# Tuning a minibinder against a DUF6075 family protein

Target, a DUF6075 family protein from Ruminococcus: KMEIIFDSKRHEELFHKLIKKCKRVRADTISVMYLLALACYDEAQASQMFNFESNCICPENFNQPWQTSGSVRAIRLAFVLWNGYPTEEHQEKNNVYNIFGYSEWDKFFLQAIKLRFQI

Starting minibinder: METNLELFERLRRSGGISSFSAKELSKLFRFDEEEILKDLKVLREAGDKEALKEYVKLLMLALKHQ

Structure prediction before any mutation:
Amino acid sequence: KMEIIFDSKRHEELFHKLIKKCKRVRADTISVMYLLALACYDEAQASQMFNFESNCICPENFNQPWQTSGSVRAIRLAFVLWNGYPTEEHQEKNNVYNIFGYSEWDKFFLQAIKLRFQI
Amino acid sequence: METNLELFERLRRSGGISSFSAKELSKLFRFDEEEILKDLKVLREAGDKEALKEYVKLLMLALKHQ
């Protein structure tokens, strides 16, 4: 059983709050909630990116004013992991593979990938 | 034993990451967090954004079939 690393106590606490709101908890939801908890300050921001009633991501709400370059990268990865695999279309439109190599958050991005594929 | 970066460079010379199946890549790519983080840093510092994107593609394709 692998330990989940967190950026901070706030990241960990928000992650668990978001998971409690999920109708179903599977690898896709776990990886998405982990990244949203990293990128978002609170539940309100996370709820802009994921609709807990429909259990689905909200890509239409991307580019909110509170988003930084780091949070944008984390949210893009979350949307990729929700879909399970980037397609050529997603790669071009969402700049998905241009997520890594920019910050110390890369280790959290690797953690999210481990959660998604249950490594 | 071939490192992930050596594998990556070999695949690029051999027609690119996309020319190999994810099943083949999963057998060759090692999920070692320290190695992967080091490789990402090396590629970022080299300034080759396309190589960085291709490395991340290799990572995700290889992990899909773990």
């Amino acid at each position: 059983k692998m330990e989940i690393i967190f950026d901070s106590k706030r990241h960990e606490e928000l992650f668990h709050k978001l998971i409690k709101k999920c109708k179903r908890v599977r690898a896709d939801t776990i990886s998405v909630m982990y990244l949203l908890a990293l990128a978002c300050y609170d539940e309100a921001q996370a709820s802009q990116m994921f609709n807990f009633e429909s259990n689905c991501i909200c890509p239409e709400n991307f580019n909110q004013p509170w988003q930084t370059s780091g949070s944008v990268r984390a949210i893009r990865l979350a949307f990729v992991l929700w879909n399970g695999y980037p397609t050529e279309e997603h790669q071009e439109k969402n700049n998905v593979y241009n997520i890594f190599g920019y910050s110390e958050w890369d280790k959290f991005f690797l953690q999210a990938i481990k959660l998604r594929f249950q490594i | 034993m071939e490192t992930n970066l050596e594998l990556f460079e070999r695949l690029r010379r051999s027609g690119g990451i996309s020319s190999f199946s994810a099943k083949e890549l999963s057998k060759l790519f090692r999920f070692d967090e320290e190695e992967i983080l080091k490789d990402l840093k090396v590629l970022r510092e080299a300034g080759d954004k396309e190589a960085l994107k291709e490395y991340v593609k290799l990572l995700m394709l290889a992990l899909k079939h773990q």

All structures and binding outcomes here are computed predictions, not measurements.

## 1. F31T and E33I

What is the predicted net effect on binding when the starting binder receives F31T and E33I?

A net loss. Binder F31, in a loop, originally rests against target K114, while E33 on helix 3 forms a salt bridge with the same lysine. Removing both the ring and the charge plausibly weakens that site, but the candidate cannot be placed reliably. The starting design remains the template, the best design so far and the base for further mutations.

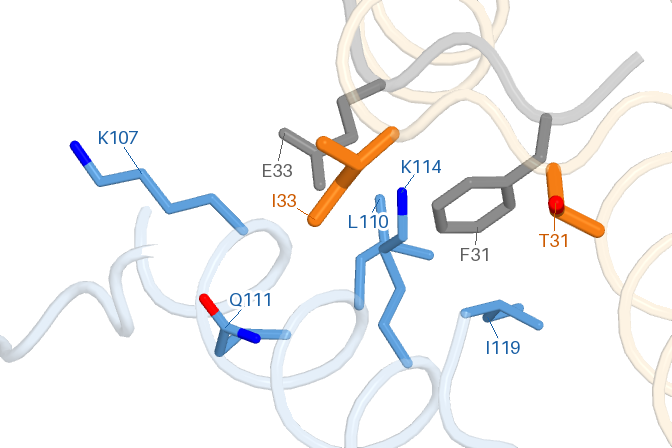
F31T and E33I near target L110 and K114, with old side chains gray, new ones orange and target residues blue. Only one of the repeated predictions is pictured each time, with dashes for its possible hydrogen bonds; the text goes by what most predictions agree on, which may be fewer bonds.

## 2. R44K and K53N

Is R44K with K53N predicted to enhance affinity, reduce it or leave it alone?

To enhance it greatly. On binder helix 3, R44 contacts target G101, whereas K44 hydrogen bonds to the backbone of target Y97 and F100, and to Y102. On helix 4, binder K53 only leans against target Y97, whereas N53 hydrogen bonds to target N95 and the backbone of V96 and Y97.

The binder shifts, bringing its K49 and L52 against this target loop and losing the E33 salt bridge. Both new side chains seem suited to the loop's exposed backbone, though neither can be credited alone. This candidate becomes the template.

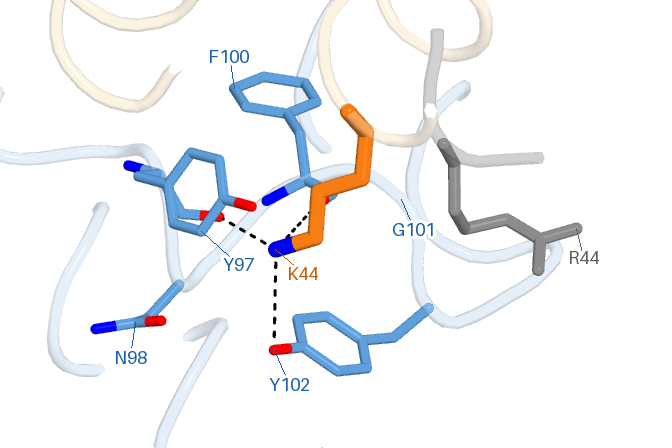
R44K beside target Y97, F100, G101 and Y102.

## 3. K49G and L59W

How would you characterise the impact of K49G and L59W on the modelled bound state?

It is destabilised. Both mutations lie in binder helix 4. Glycine gives up most of the contact with target Y97 and generally favors helices poorly. Tryptophan extends position 59's reach from target I113 to L110 and K114. The E33 salt bridge returns, but binder K44 loses its bond to target F100. Either mutation could be responsible, and neither is kept.

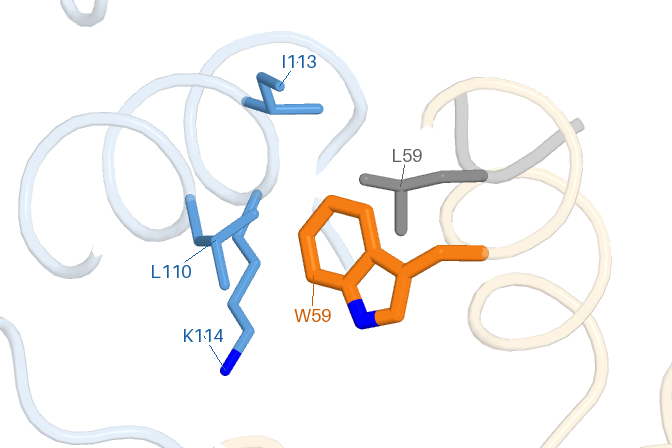
L59W beside target L110, I113 and K114.

## 4. Q66R

What is the net effect on predicted binding when the template receives Q66R?

A large loss. Q66, the binder's last residue, hydrogen bonds to target Q118, while arginine only grazes target I119. A neutral amide can both donate and accept hydrogen bonds, which may suit this partner better than a long, positive side chain. The template keeps Q66.

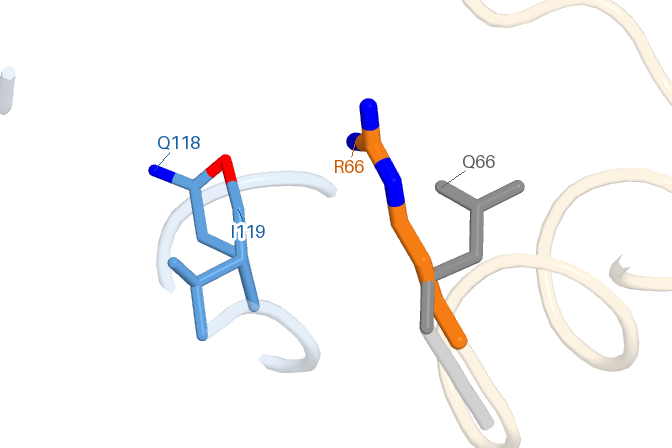
Q66R beside target Q118 and I119.

## 5. K49E

Would you expect K49E to be affinity-enhancing, affinity-reducing or affinity-neutral?

Affinity-enhancing, in the prediction. Early in binder helix 4, glutamate preserves lysine's contact with target Y97 and adds a hydrogen bond to target N95. Its carboxylate can accept a bond from that amide, a likely source of the gain. Binder L61 also meets target Y85. E49 joins the template.

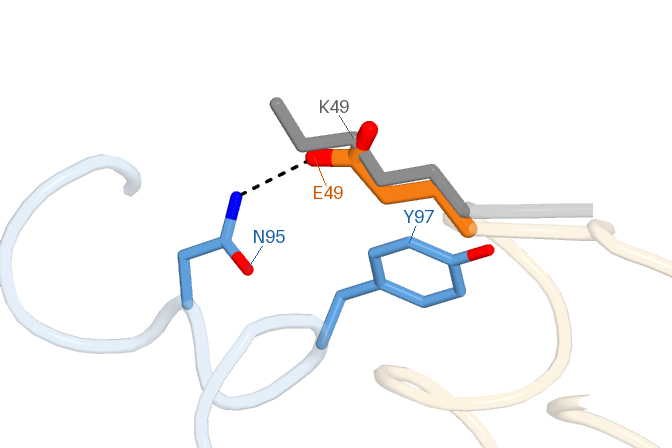
K49E beside target N95 and Y97.

## 6. L37K and V56I

How do L37K and V56I affect the modelled bound state?

It is strongly destabilised, and the template stands. Binder L37 on helix 3 nestles against target D106, K107 and L110, while V56 on helix 4 touches target V96. The candidate has no dependable placement. A positive charge near target K107 may be unwelcome, though the added bulk at position 56 could also matter.

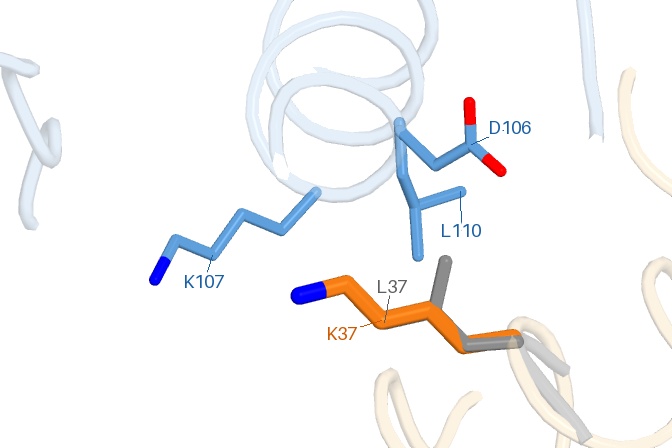
L37K laid onto the template's pose, near target D106, K107 and L110.

## 7. K23R

What net change in predicted binding follows from K23R?

Essentially none. Position 23 lies on binder helix 2, where neither lysine nor arginine makes a lasting contact with the target. The swap also preserves the positive charge, so there is little apparent reason for a change. The template retains K23.

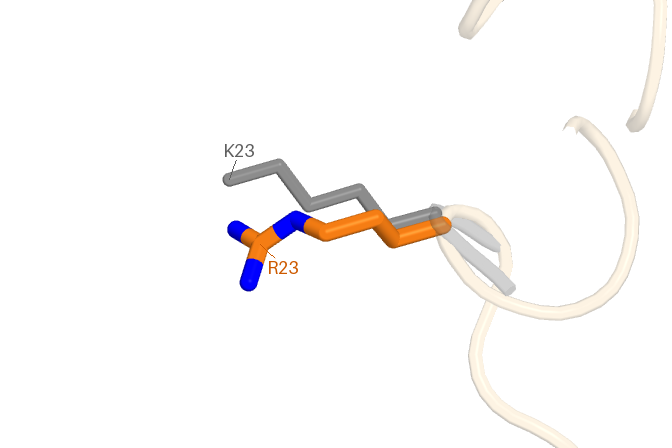
K23R, with no target residue close enough to be drawn.

## 8. E49L, N53H and L61M

How would you categorise the expected effect of E49L, N53H and L61M on affinity?

Strongly reducing, by prediction. On binder helix 4, L49 and H53 lose the hydrogen bonds their predecessors make to the target's N95–Y97 stretch. L49 just brushes target Y102, H53 lies against target Y97 and N98, and M61 lets go of target Y85. The binder shifts, and its K44 loses its bonds to the target backbone. Disruption of this polar network probably explains the result, and the candidate is dropped.

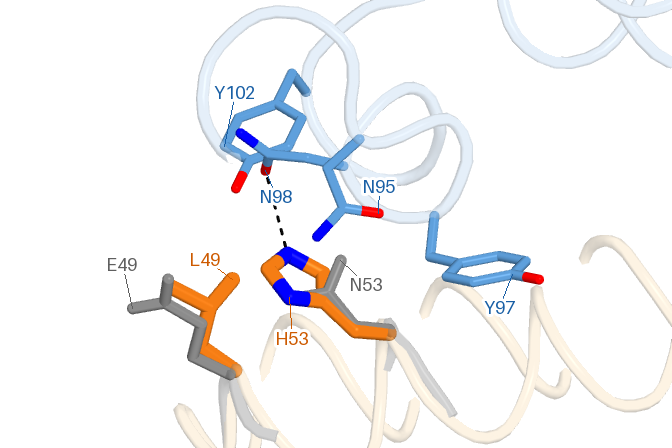
N53H and E49L near target N95, Y97, N98 and Y102, with the old binder laid onto the new pose.

## 9. L61A and K64S

What is the impact of L61A and K64S on the computed bound state?

It is about unaltered. Shortening these residues late in binder helix 4 removes L61's contact with target Y85 and most of K64's contact with target F117. Those contacts appear to contribute little, a reminder that touching the target does not make a residue essential. The template is unchanged.

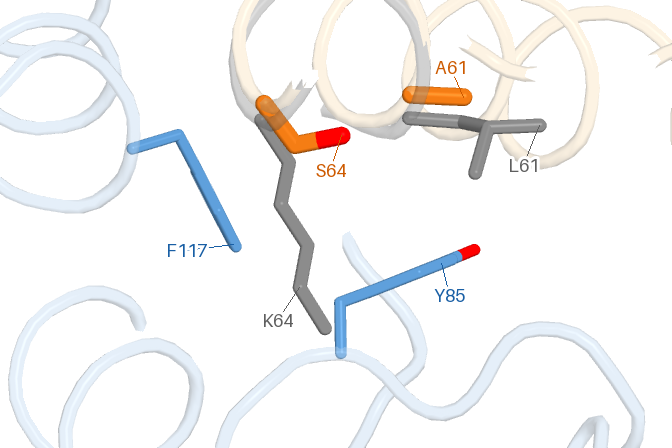
L61A and K64S near target Y85 and F117.

## 10. I36M and K44T

What is the predicted net effect on binding of I36M with K44T?

A large loss, with no reliable docked arrangement. On the template's helix 3, I36 touches target L110 and K44 bonds to target Y97, F100 and Y102. Threonine is probably too short to replace lysine there, although methionine's share of the loss cannot be separated. Neither mutation is kept.

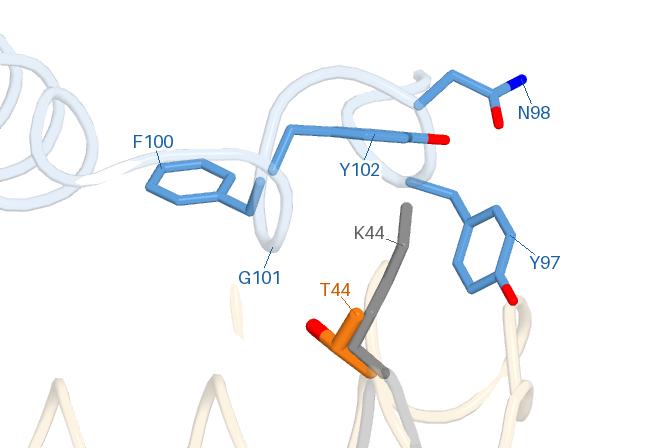
K44T laid onto the template's pose, near target Y97, F100 and Y102.

## 11. N53F

Is N53F expected to enhance, reduce or preserve affinity?

It sharply reduces predicted affinity. Phenylalanine contacts target E88 and V96, but its ring cannot reproduce asparagine's hydrogen bonds to target N95, V96 and Y97. Binder K44 also loses its bond to target F100. As a lone mutation, this is good evidence that the site favors a small polar amide over hydrophobic bulk. N53 stays.

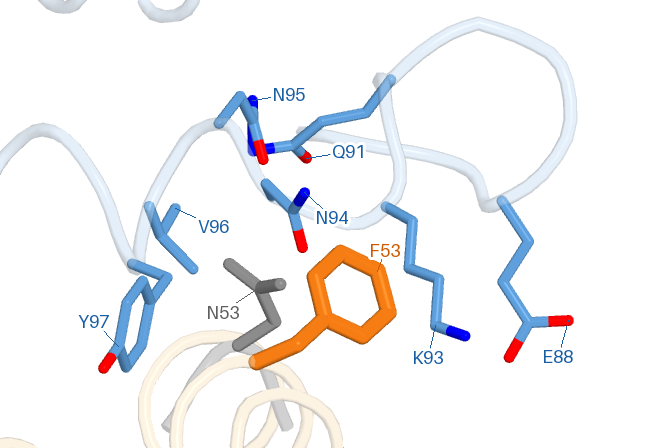
N53F among target E88, N95, V96 and Y97.

## 12. G47N, D48H and E49R

How would you describe the modelled bound state after G47N, D48H and E49R?

Destabilised. Binder loop residues 47 and 48 lose their faint contact with target Y97. R49 hydrogen bonds to target N98 in place of N95, and binder K44 loses its bonds to the target backbone. New packing by binder L52 and N53 apparently fails to compensate, so the template stands.

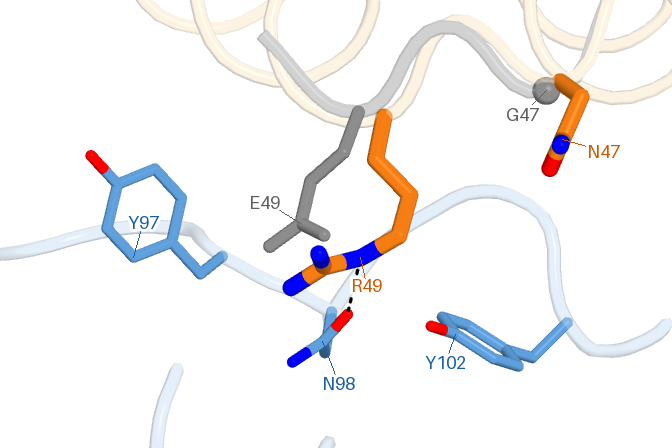
E49R and G47N near target Y97, N98 and Y102, with the old binder laid onto the new pose.

## 13. I36N, L37F and G47Y

What happens to predicted binding overall with I36N, L37F and G47Y?

It falls steeply, and the candidate is discarded. Binder I36 and L37 normally lie against target L110. Making one polar and the other bulkier may spoil that fit, while replacing G47 may strain the binder's loop. With no trustworthy pose for the candidate, these remain guesses.

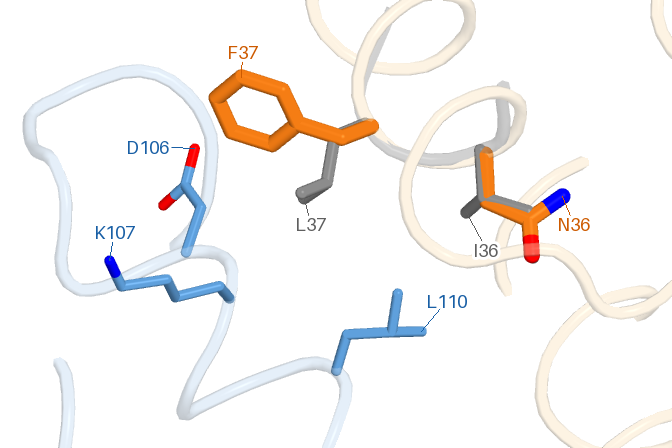
L37F and I36N laid onto the template's pose, near target D106, K107 and L110.

## 14. S19P, L25A and E33D

Are S19P, L25A and E33D together predicted to be affinity-enhancing, affinity-reducing or affinity-neutral?

Affinity-enhancing, as modelled. On binder helix 3, D33 keeps glutamate's contact with target L110 and restores the salt bridge to target K114. Binder L63 also gains contact with target F117. The shorter acid may position its charge better. Positions 19 and 25 on binder helix 2 have no persistent target contact before or after, but could act through the fold. All three mutations enter the template.

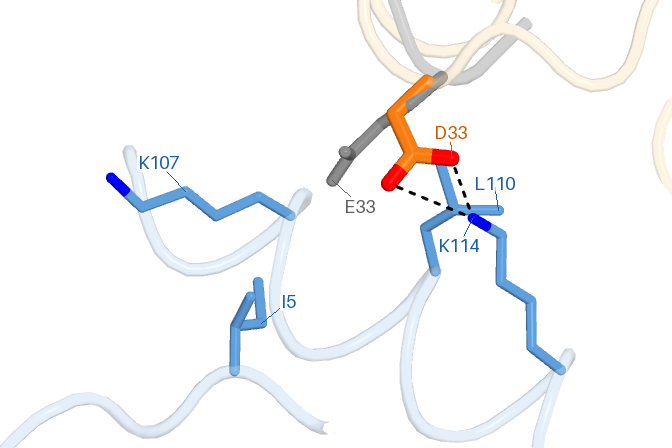
E33D beside target L110 and K114.

## 15. K44R and L52F

How does the modelled bound state respond to K44R and L52F?

It is destabilised. Arginine keeps the hydrogen bonds to target Y97 and Y102 but loses lysine's bond to the F100 backbone and its contact with G101. On binder helix 4, F52 retains target V96 and Y97 and also reaches F100. Lysine's compact tip may fit this loop better, though the new ring could also interfere. The template keeps K44 and L52.

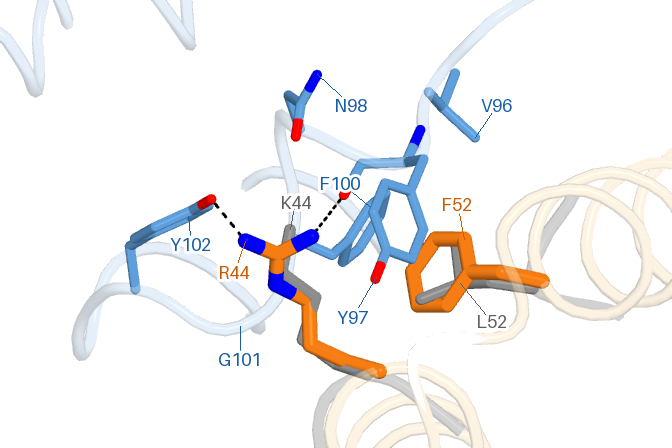
K44R and L52F beside target V96, Y97, F100 and Y102.

## 16. I36E and L61A

What is the net effect on computed binding when the template takes I36E and L61A?

A net loss, so neither is kept. Binder E36 trades hydrophobic contact with target L110 for a salt bridge to K114, and A61 leaves target Y85. Binder L59 and L63 also lose target I113. Because L61A is tolerated in candidate 9, I36E is the likelier cause: an added charge pair may not repay lost packing.

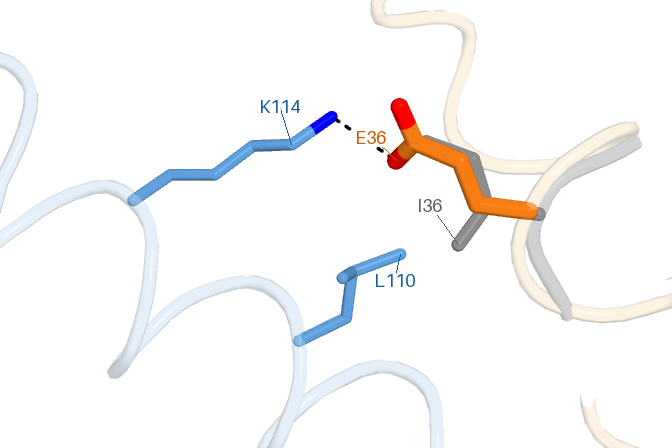
I36E beside target L110 and K114.

## 17. E49D

Does E49D raise, lower or preserve the expected affinity?

It lowers predicted affinity. Aspartate retains the charge and the contact with target Y97, but misses the hydrogen bond to target N95. Binder K44 also loses its hold on target F100. Being one carbon shorter seems to matter here, so the template keeps E49.

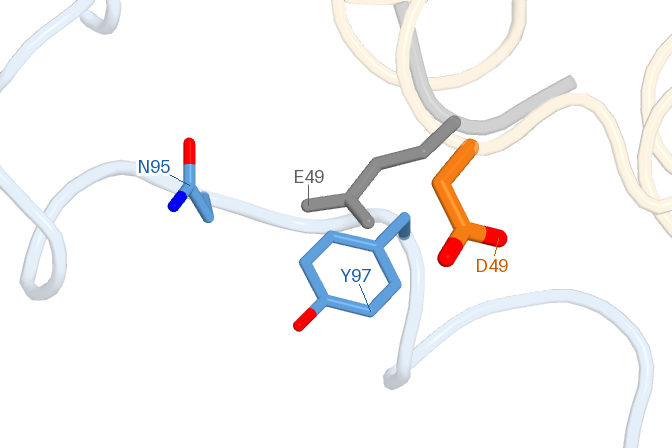
E49D beside target N95 and Y97.

## 18. K44Q, G47V and L59V

How would you characterise the predicted bound state with K44Q, G47V and L59V?

Greatly destabilised. Binder Q44 still hydrogen bonds to target Y102, but not to the backbone of Y97 or F100. Binder V47, like glycine, only skims target Y97, and the shorter V59 loses target I113 and scarcely reaches L110. Lost backbone bonds and thinner packing probably both contribute. The template stands.

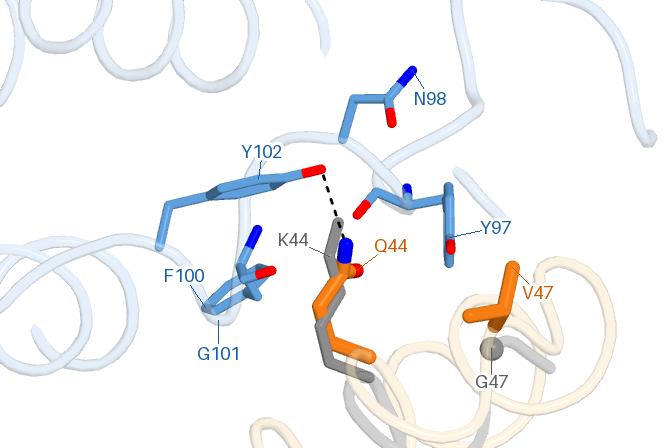
K44Q and G47V near target Y97, F100 and Y102.

## 19. D48I, N53H and M60E

What net effect on binding is predicted for D48I, N53H and M60E?

A large loss, and the binder adopts a different pose. Its H53 touches target I119 instead of bonding to the N95–Y97 stretch, and I48 loses a faint contact with target Y97. Binder M60 sits among target P86, I113 and F117, whereas E60 meets L110. Losing the amide while placing charge at a hydrophobic patch may undo the original arrangement. The candidate is dropped.

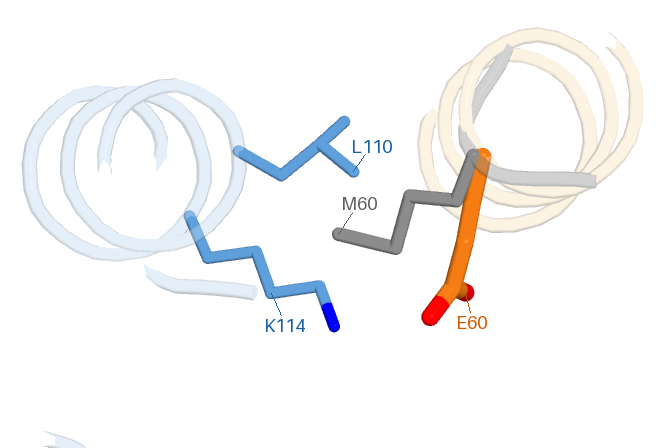
M60E near target L110 and K114, with the old binder laid onto the new pose.

## What the target wants from a binder

The best design overall is candidate 14: METNLELFERLRRSGGISPFSAKEASKLFRFDDEEILKDLKVLKEAGDEEALNEYVKLLMLALKHQ

It carries S19P, L25A, E33D, R44K, K49E and K53N. Its interface is modelled with confidence, and its predicted binding is far better than that of the starting design.

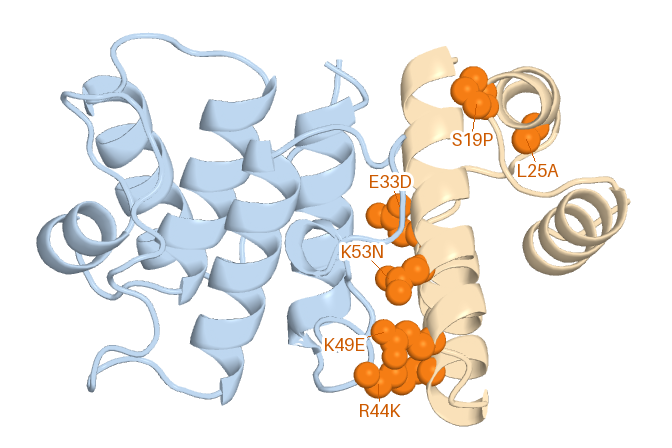
The final complex, with the target pale blue, the binder pale orange and side chains that differ from the start as orange spheres.

The predictions favor precise hydrogen bonding to the target loop from N95 to Y102. Binder lysine 44 and asparagine 53 engage its backbone, glutamate 49 reaches target N95, and binder L40, L52 and V56 add hydrophobic support. Single mutations back the choices at 49 and 53, while the case for lysine 44 rests on combined ones.

They also favor hydrophobic side chains against the target's helical surface: binder I36 and L37 at target L110, and binder L59, M60 and L63 around target I113. Binder aspartate 33 pairs with target K114, and glutamine 66 bonds to target Q118. Binder positions 23, 61 and 64 appear more forgiving.

The predictions argue against aromatic rings at binder position 53, a shorter acid at 49 and arginine at 66. Candidates that replace lysine 44, or put polar or charged groups at 36, 37 or 60, also fare worse, though always alongside other mutations.